# A nanobody against a Bacteroidota outer membrane insertion C-signal

The target is a Bacteroidota protein annotated as an outer membrane insertion C-signal, possibly a single domain of it.

Target sequence: MKKIVLLAFFGLFSLTVFSQTTITFHQSNLPFIGVNYQFGERFIPEFRVGTDSYFENMSAELAANYIFKKTDRFEFYGGAGLRVRSFDGVVVPIGLNIYPFEQKDFGFHIEGAPIIGFNDDSIFRGSFGLRYRFVKN

The site combines strands, including target residues 123–128, with loops around Asn29, Phe55, Phe87 and Asp120. The binder is a nanobody, numbered sequentially rather than by an antibody scheme.

Starting sequence: QVQLVESGGGLVQAGGSLRLSCTASGRTDSIKRMAWFRQAPGKEREFLATVSWKSGRTYYMDSVKGRFTISRDKGKNTVYLQMDSLKPEDTAVYYCTAPDGYFNIKNYWGQGTQVTVSS

Structure prediction before any mutation:
Amino acid sequence: MKKIVLLAFFGLFSLTVFSQTTITFHQSNLPFIGVNYQFGERFIPEFRVGTDSYFENMSAELAANYIFKKTDRFEFYGGAGLRVRSFDGVVVPIGLNIYPFEQKDFGFHIEGAPIIGFNDDSIFRGSFGLRYRFVKN
Amino acid sequence: QVQLVESGGGLVQAGGSLRLSCTASGRTDSIKRMAWFRQAPGKEREFLATVSWKSGRTYYMDSVKGRFTISRDKGKNTVYLQMDSLKPEDTAVYYCTAPDGYFNIKNYWGQGTQVTVSS
């Protein structure tokens, strides 16, 4: 039973990876790029990498975001995550995805995320930028 | 708002040392890290080093690693750049900066201090 469930999960994940994958670009006081996969309509785990131009500032972050309200053009989300290396700590993203066009491949976002620091200071991260959702070939 | 004032620049012989200071005033509670940049005549501004305010964690560009040391004194709201084994190519205006605390739309910059290294 466990092996069948695992195989089914892996199979479903493989079939839908690119059609549900989004790359994100965030201009910020702690800039980053991300890649996420949307499970169902609302759950969006995202892997994020700091793009500050210096190796010691290349941080990594894993966030679990949840869309708690949707409209035709907006998705409001909140989440939690962990950031390591520079400004490491617990991240609490609260944000808005904006899709102003009929095609929902390309969009914008704005996010505020307090980071409760482990080793560095706690900091408030504000970001805005672009997002692009990949489609199946 | 934050004001940044650099000091400690001057003329020095190759192989010599200088210590730059940058003192922050105003609403300094928003400062989470500070950095040093330089701009040589006819060149673009170049990042040198950064320090995290609370932790003291540092990062250096390879071109200055081992020769320059960034540090801070939280009690004096001051960041330092100790420059050793100076070379004529280190001649530039040196700036300290503190990034904007939210969206990096506006960085705070000092007026700069001139460092001249003669051969």

All structures and binding outcomes here are computed, not measured. Each candidate is made from the current lead, the best design so far, and compared with it.

## CDR2 and CDR1 at the target loops

The first candidate changes Ser52 to Leu and Tyr59 to Gln, both in CDR2, and is strongly favored by the calculation. Ser52 only grazes target Asp120, whereas leucine packs against Ser86, Phe87 and Asp120, plausibly filling space beside the aromatic ring. Gln59 also sits closer against target Glu56 than tyrosine does. Both mutations are kept, their contributions unseparated.

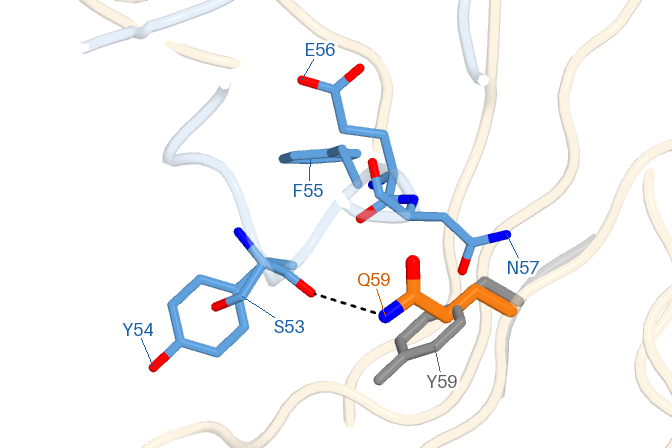
Tyr59 to Gln beside target residues Ser53 to Asn57, with the old side chain gray, the new one orange and the target blue. In every panel, a dashed line is a polar contact in that particular model; the text follows the consensus of the predictions, so the two can differ.

Changing Ile31 to Tyr in CDR1 is predicted to impair binding. Isoleucine brushes target Asp121, while tyrosine finds no steady partner. Despite gains elsewhere, neighboring binder Lys32 loses its contacts with target Asp121 and Ser122, suggesting that the ring unsettles the loop.

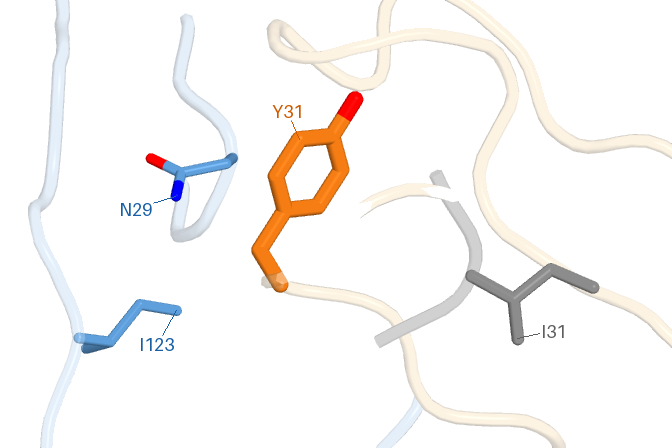
Ile31 to Tyr near target Asn29 and Ile123, with the old binder laid onto the new pose.

## CDR3 and its neighbors

Pro99 to Ala, in CDR3, is far inferior by the score. The proline has little contact with target Phe55, yet without it the complex cannot be modelled confidently. Its rigid ring may help shape the loop.

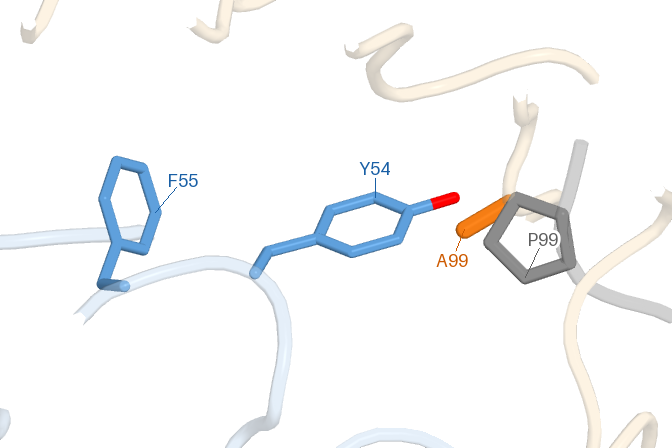
Pro99 to Ala near target Tyr54 and Phe55.

Asn104 to Asp leaves predicted binding essentially unchanged. Asparagine skims target Gln27, Ser28 and Asn29, and the similarly sized aspartate rests against Asn29. The charge brings no evident benefit among these neutral residues, and the current lead stays.

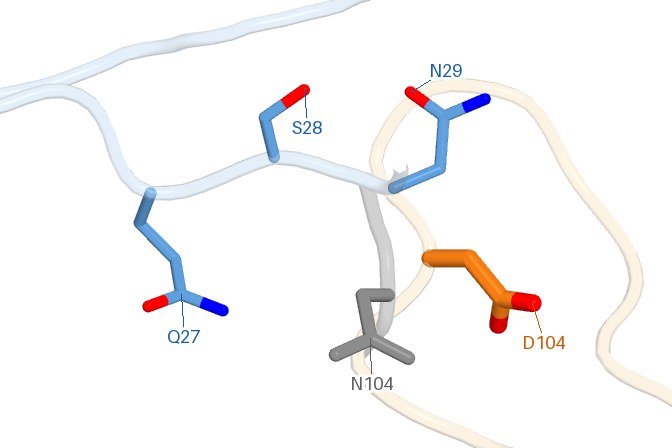
Asn104 to Asp beside target Gln27, Ser28 and Asn29.

Together, Lys32 to Arg, Gln59 to His and Tyr102 to Leu are predicted to improve binding. Of lysine's target contacts, Arg32 retains only Ile123 in this model. His59 trades target Glu56 for Phe55, Ser86 and a hydrogen bond to Asp120. Leu102 preserves the backbone pairing with target Asn29 and the packing on Phe124, so an aromatic ring seems unnecessary there. All three carry forward, without individual credit.

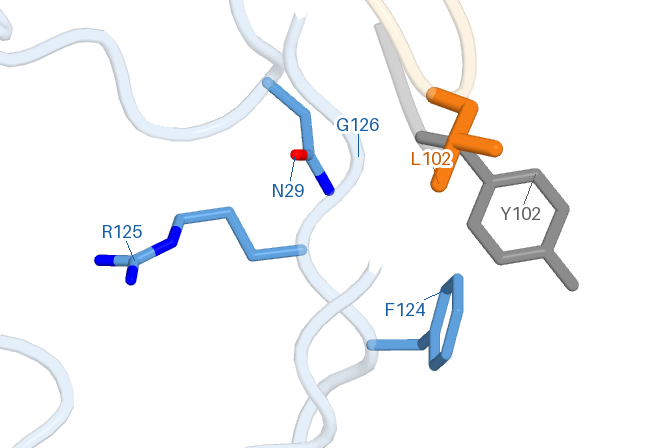
Tyr102 to Leu among target Asn29, Phe124, Arg125 and Gly126.

The candidate combining Asn104 to Tyr with Ile105 to Lys is superior by the score. Tyr104 touches the target lightly, losing a backbone hydrogen bond to Gln27. Where isoleucine hardly reaches target Gln27, Lys105 packs on Phe55 and forms a salt bridge with Asp52. That charge pairing is an attractive explanation, though not isolated. Both mutations join the current lead.

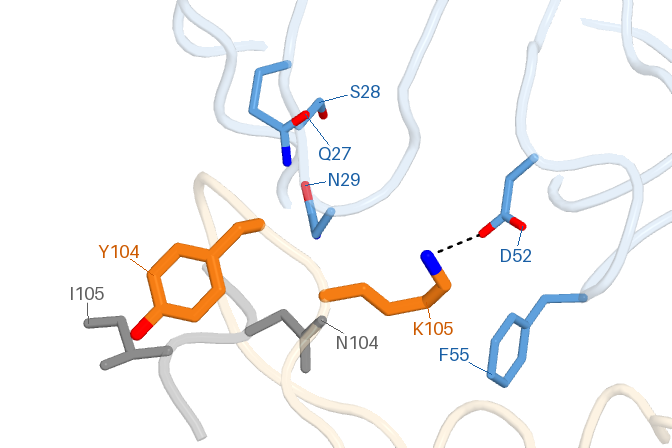
Ile105 to Lys and Asn104 to Tyr near target Gln27, Asn29, Asp52 and Phe55, with the old binder laid onto the new pose.

## CDR2 at the target's aspartates

Arg57 to Lys is favored by the calculation. Both side chains form salt bridges with target Asp88 and Asp120 and hydrogen-bond to the Arg85 backbone. Lysine adds packing on Asp120, while binder Thr58 and His59 gain contacts with target Asn57. The slimmer cation may let CDR2 settle closer, and it is retained.

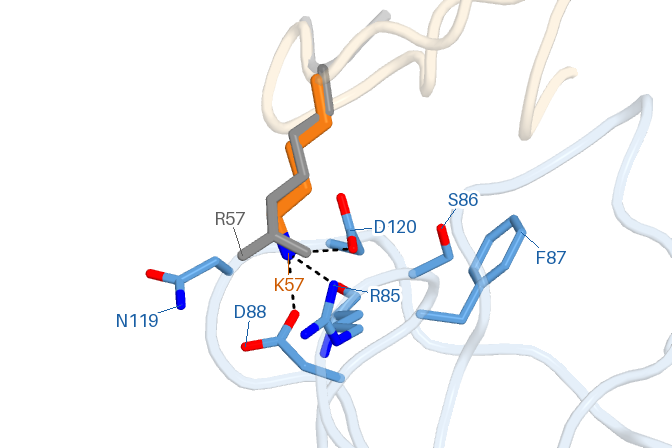
Arg57 to Lys beside target Arg85, Asp88 and Asp120.

## The strand face and surrounding loops

Making Ile31 to Arg, Leu102 to Ile and Tyr104 to Gln together is strongly disfavored by the calculation. No reliable pose emerges. Ile31 and Tyr104 are peripheral, whereas Leu102 pairs with the backbone of target Asn29 and Gly126. Branching close to the backbone might disturb that pairing, but any of the three could be responsible.

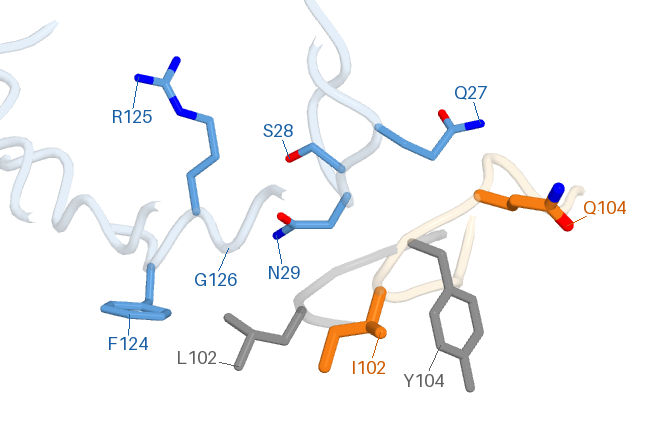
Leu102 to Ile and Tyr104 to Gln near target Gln27, Asn29, Phe124 and Gly126.

Phe103 to Thr is predicted to impair binding severely. Phenylalanine lies across target Ile110, Gly126, Ser127 and Phe128 and pairs with the Ser28 backbone, while threonine merely grazes Asn29. Because glycine has no side chain, it probably leaves a hollow that a large ring can cover and threonine cannot.

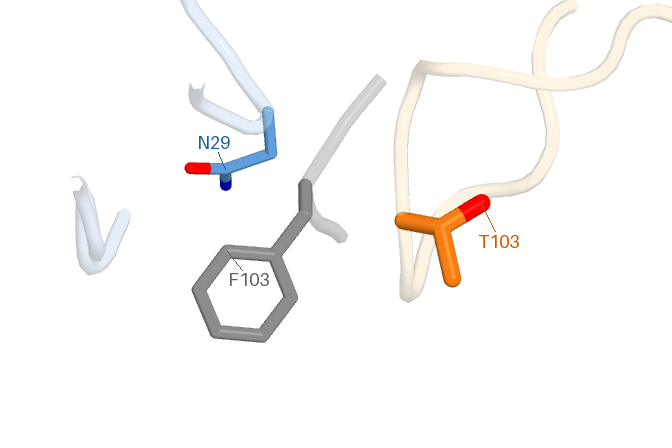
Phe103 to Thr near target Asn29, with the old binder laid onto the new pose.

Pro99 to Ala with Leu102 to Ala is far inferior by the score. Position 99 loses its packing on target Phe55. Ala102 keeps target Phe124 and the backbone bond to Gly126, but loses the one to Asn29. The proline mutation, already costly alone, may account for the result.

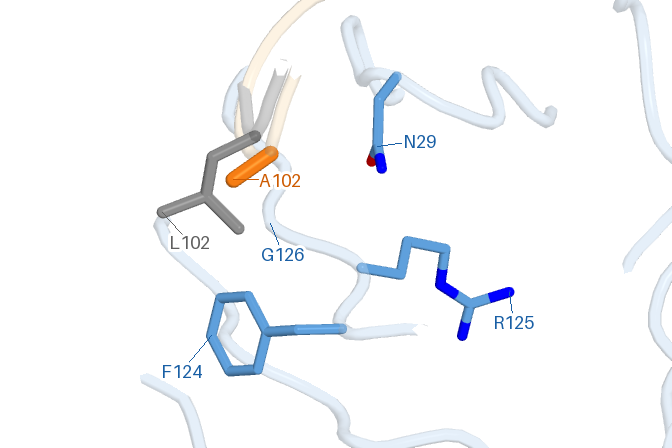
Leu102 to Ala among target Asn29, Phe124, Arg125 and Gly126.

The calculation disfavors His59 to Tyr combined with Lys105 to Ile. In the current lead, His59 hydrogen-bonds to target Ser53 and Asn57 and packs on Tyr54 and Glu56; tyrosine instead contacts Arg85 and Ser86. Ile105 packs on target Asn29 and Pro31 but cannot form the Asp52 salt bridge. Either loss of polar contacts could matter.

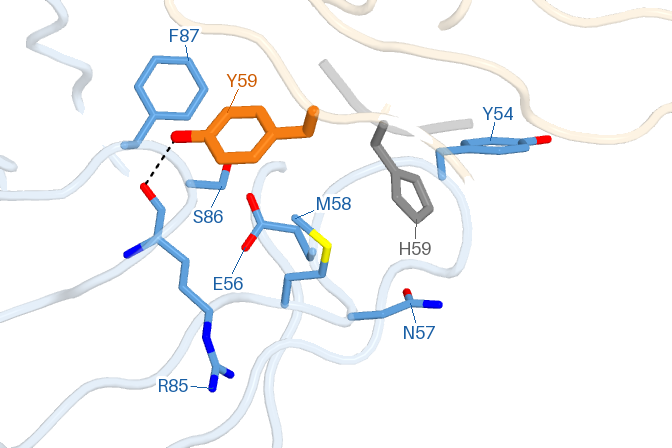
His59 to Tyr amid target Tyr54, Glu56, Asn57, Arg85 and Ser86.

His59 to Lys plus Phe103 to Ser is strongly disfavored, and the model cannot place the binder with confidence. Serine, like threonine, is presumably too small and polar to cover target Ile110 and Phe128. The effect of replacing histidine cannot be separated out.

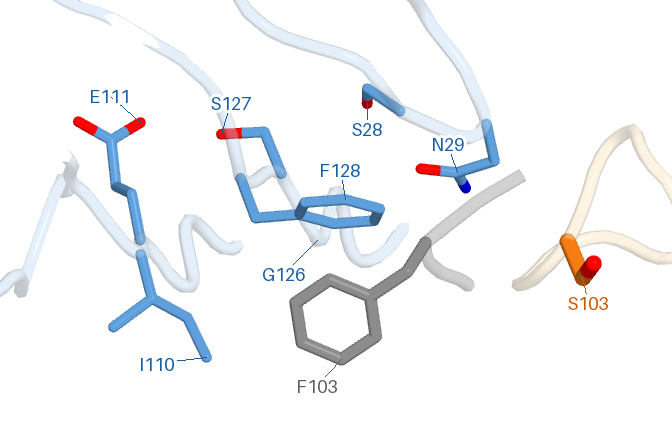
Phe103 to Ser near target Ile110, Gly126 and Phe128, with the variant laid onto the earlier design's pose.

With Lys57 to Asn and Leu102 to His, predicted binding falls sharply. The new asparagine hydrogen-bonds to target Asn119 and Asp120 but, being neutral, forfeits both salt bridges. His102 only brushes target Asn29, losing the backbone pairing and Phe124 packing. Two separate anchors appear to weaken at once.

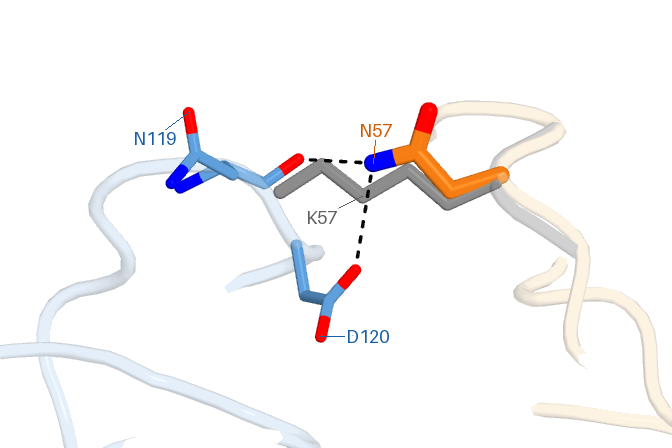
Lys57 to Asn beside target Asn119 and Asp120, with the old binder laid onto the new pose.

## Around target Phe55, Asp120 and Asn29

The candidate carrying Thr50 to Asn, Ser55 to Gly and Asn107 to His is far inferior by the score, with no dependable pose. In the current lead, Thr50 packs on target Phe55, Asn107 grazes it, and Ser55 hydrogen-bonds to target Asp120. Glycine removes that hydroxyl and asparagine may suit the ring poorly, but the cause remains unresolved.

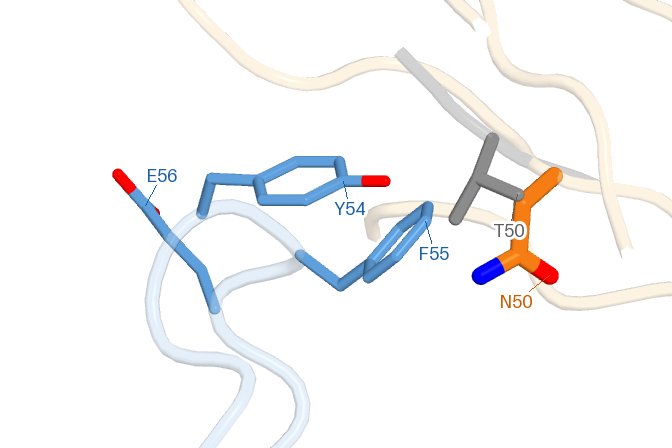
Thr50 to Asn near target Tyr54, Phe55 and Glu56.

Trp53 to Leu, Ser55 to Asp and Tyr104 to Lys are jointly predicted to impair binding greatly. The binder's placement becomes uncertain. Trp53 and Tyr104 have only slight target contacts, while Asp55 would put a negative charge beside target Asp120. Repulsion is plausible, though not tested separately.

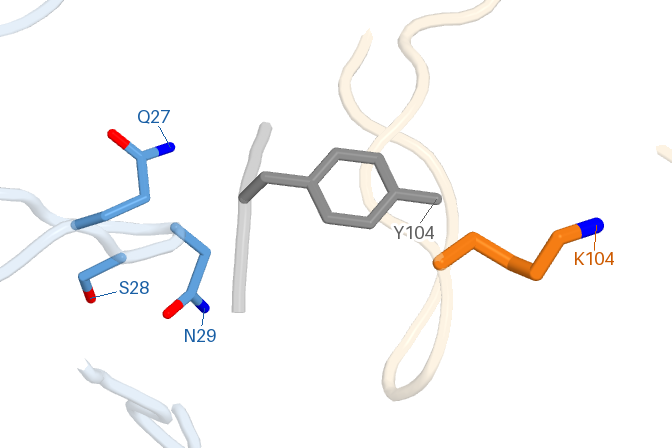
Tyr104 to Lys near target Gln27, Ser28 and Asn29, with the variant laid onto the earlier design's pose.

Tyr104 to Asn alone is strongly disfavored by the calculation and yields no trustworthy pose. Tyrosine's faint contacts with target Gln27, Ser28 and Asn29 do not explain this. Since earlier leads carry asparagine here, the preference probably depends on other mutations, perhaps neighboring Lys105.

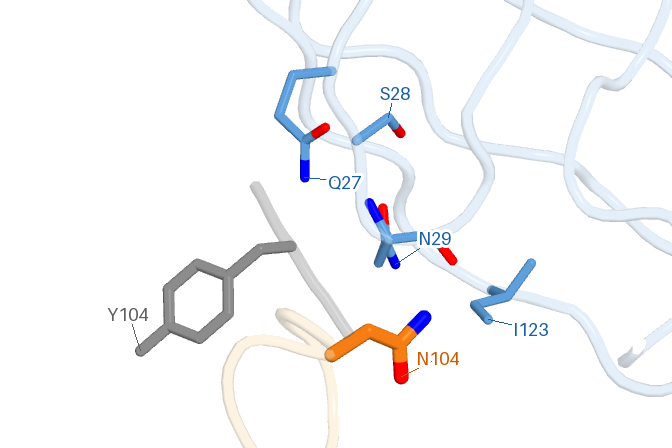
Tyr104 to Asn near target Gln27, Ser28, Asn29 and Ile123, with the variant laid onto the earlier design's pose.

## What the target wants

The best design is the candidate that introduced Lys57. It also carries Arg32, Leu52, His59, Leu102, Tyr104 and Lys105, and is far superior to the start by the score, with a confidently predicted interface.

Final sequence: QVQLVESGGGLVQAGGSLRLSCTASGRTDSIRRMAWFRQAPGKEREFLATVLWKSGKTHYMDSVKGRFTISRDKGKNTVYLQMDSLKPEDTAVYYCTAPDGLFYKKNYWGQGTQVTVSS

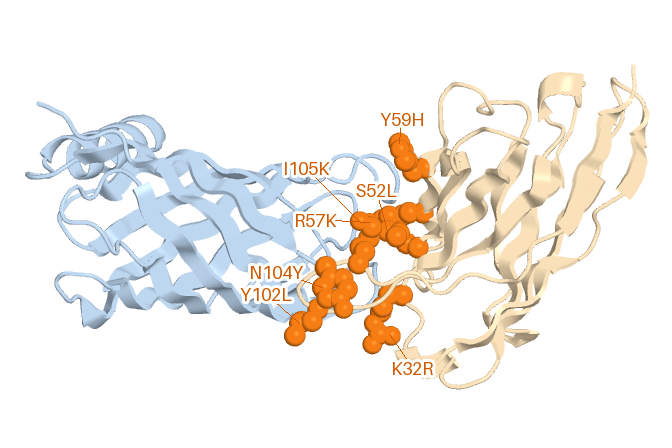
The whole final complex, with the target pale blue, the binder pale orange and side chains that differ from the start as orange spheres.

On the strand face, the predictions favor a large aromatic at binder position 103, over target Ile110, Gly126 and Phe128. Beside it, Leu102 packs on target Phe124 while its backbone pairs with Asn29 and Gly126.

At the target's acidic loops, they favor positive charges and hydrogen-bond donors: binder Lys57 against Asp88 and Asp120, Ser55 against Asp120, and Lys105 against Asp52. Binder Leu52 and Arg32 pack on target Phe87, His59 hydrogen-bonds to the loop around Asn57, and Phe37, Phe47, Thr50 and Pro99 surround target Phe55. Many of these assignments rest on modelled contacts or combined mutations.

The single mutations give the clearest predicted warnings: avoid a small polar residue at 103, tyrosine at 31, alanine in place of Pro99 and, in this final setting, asparagine in place of Tyr104.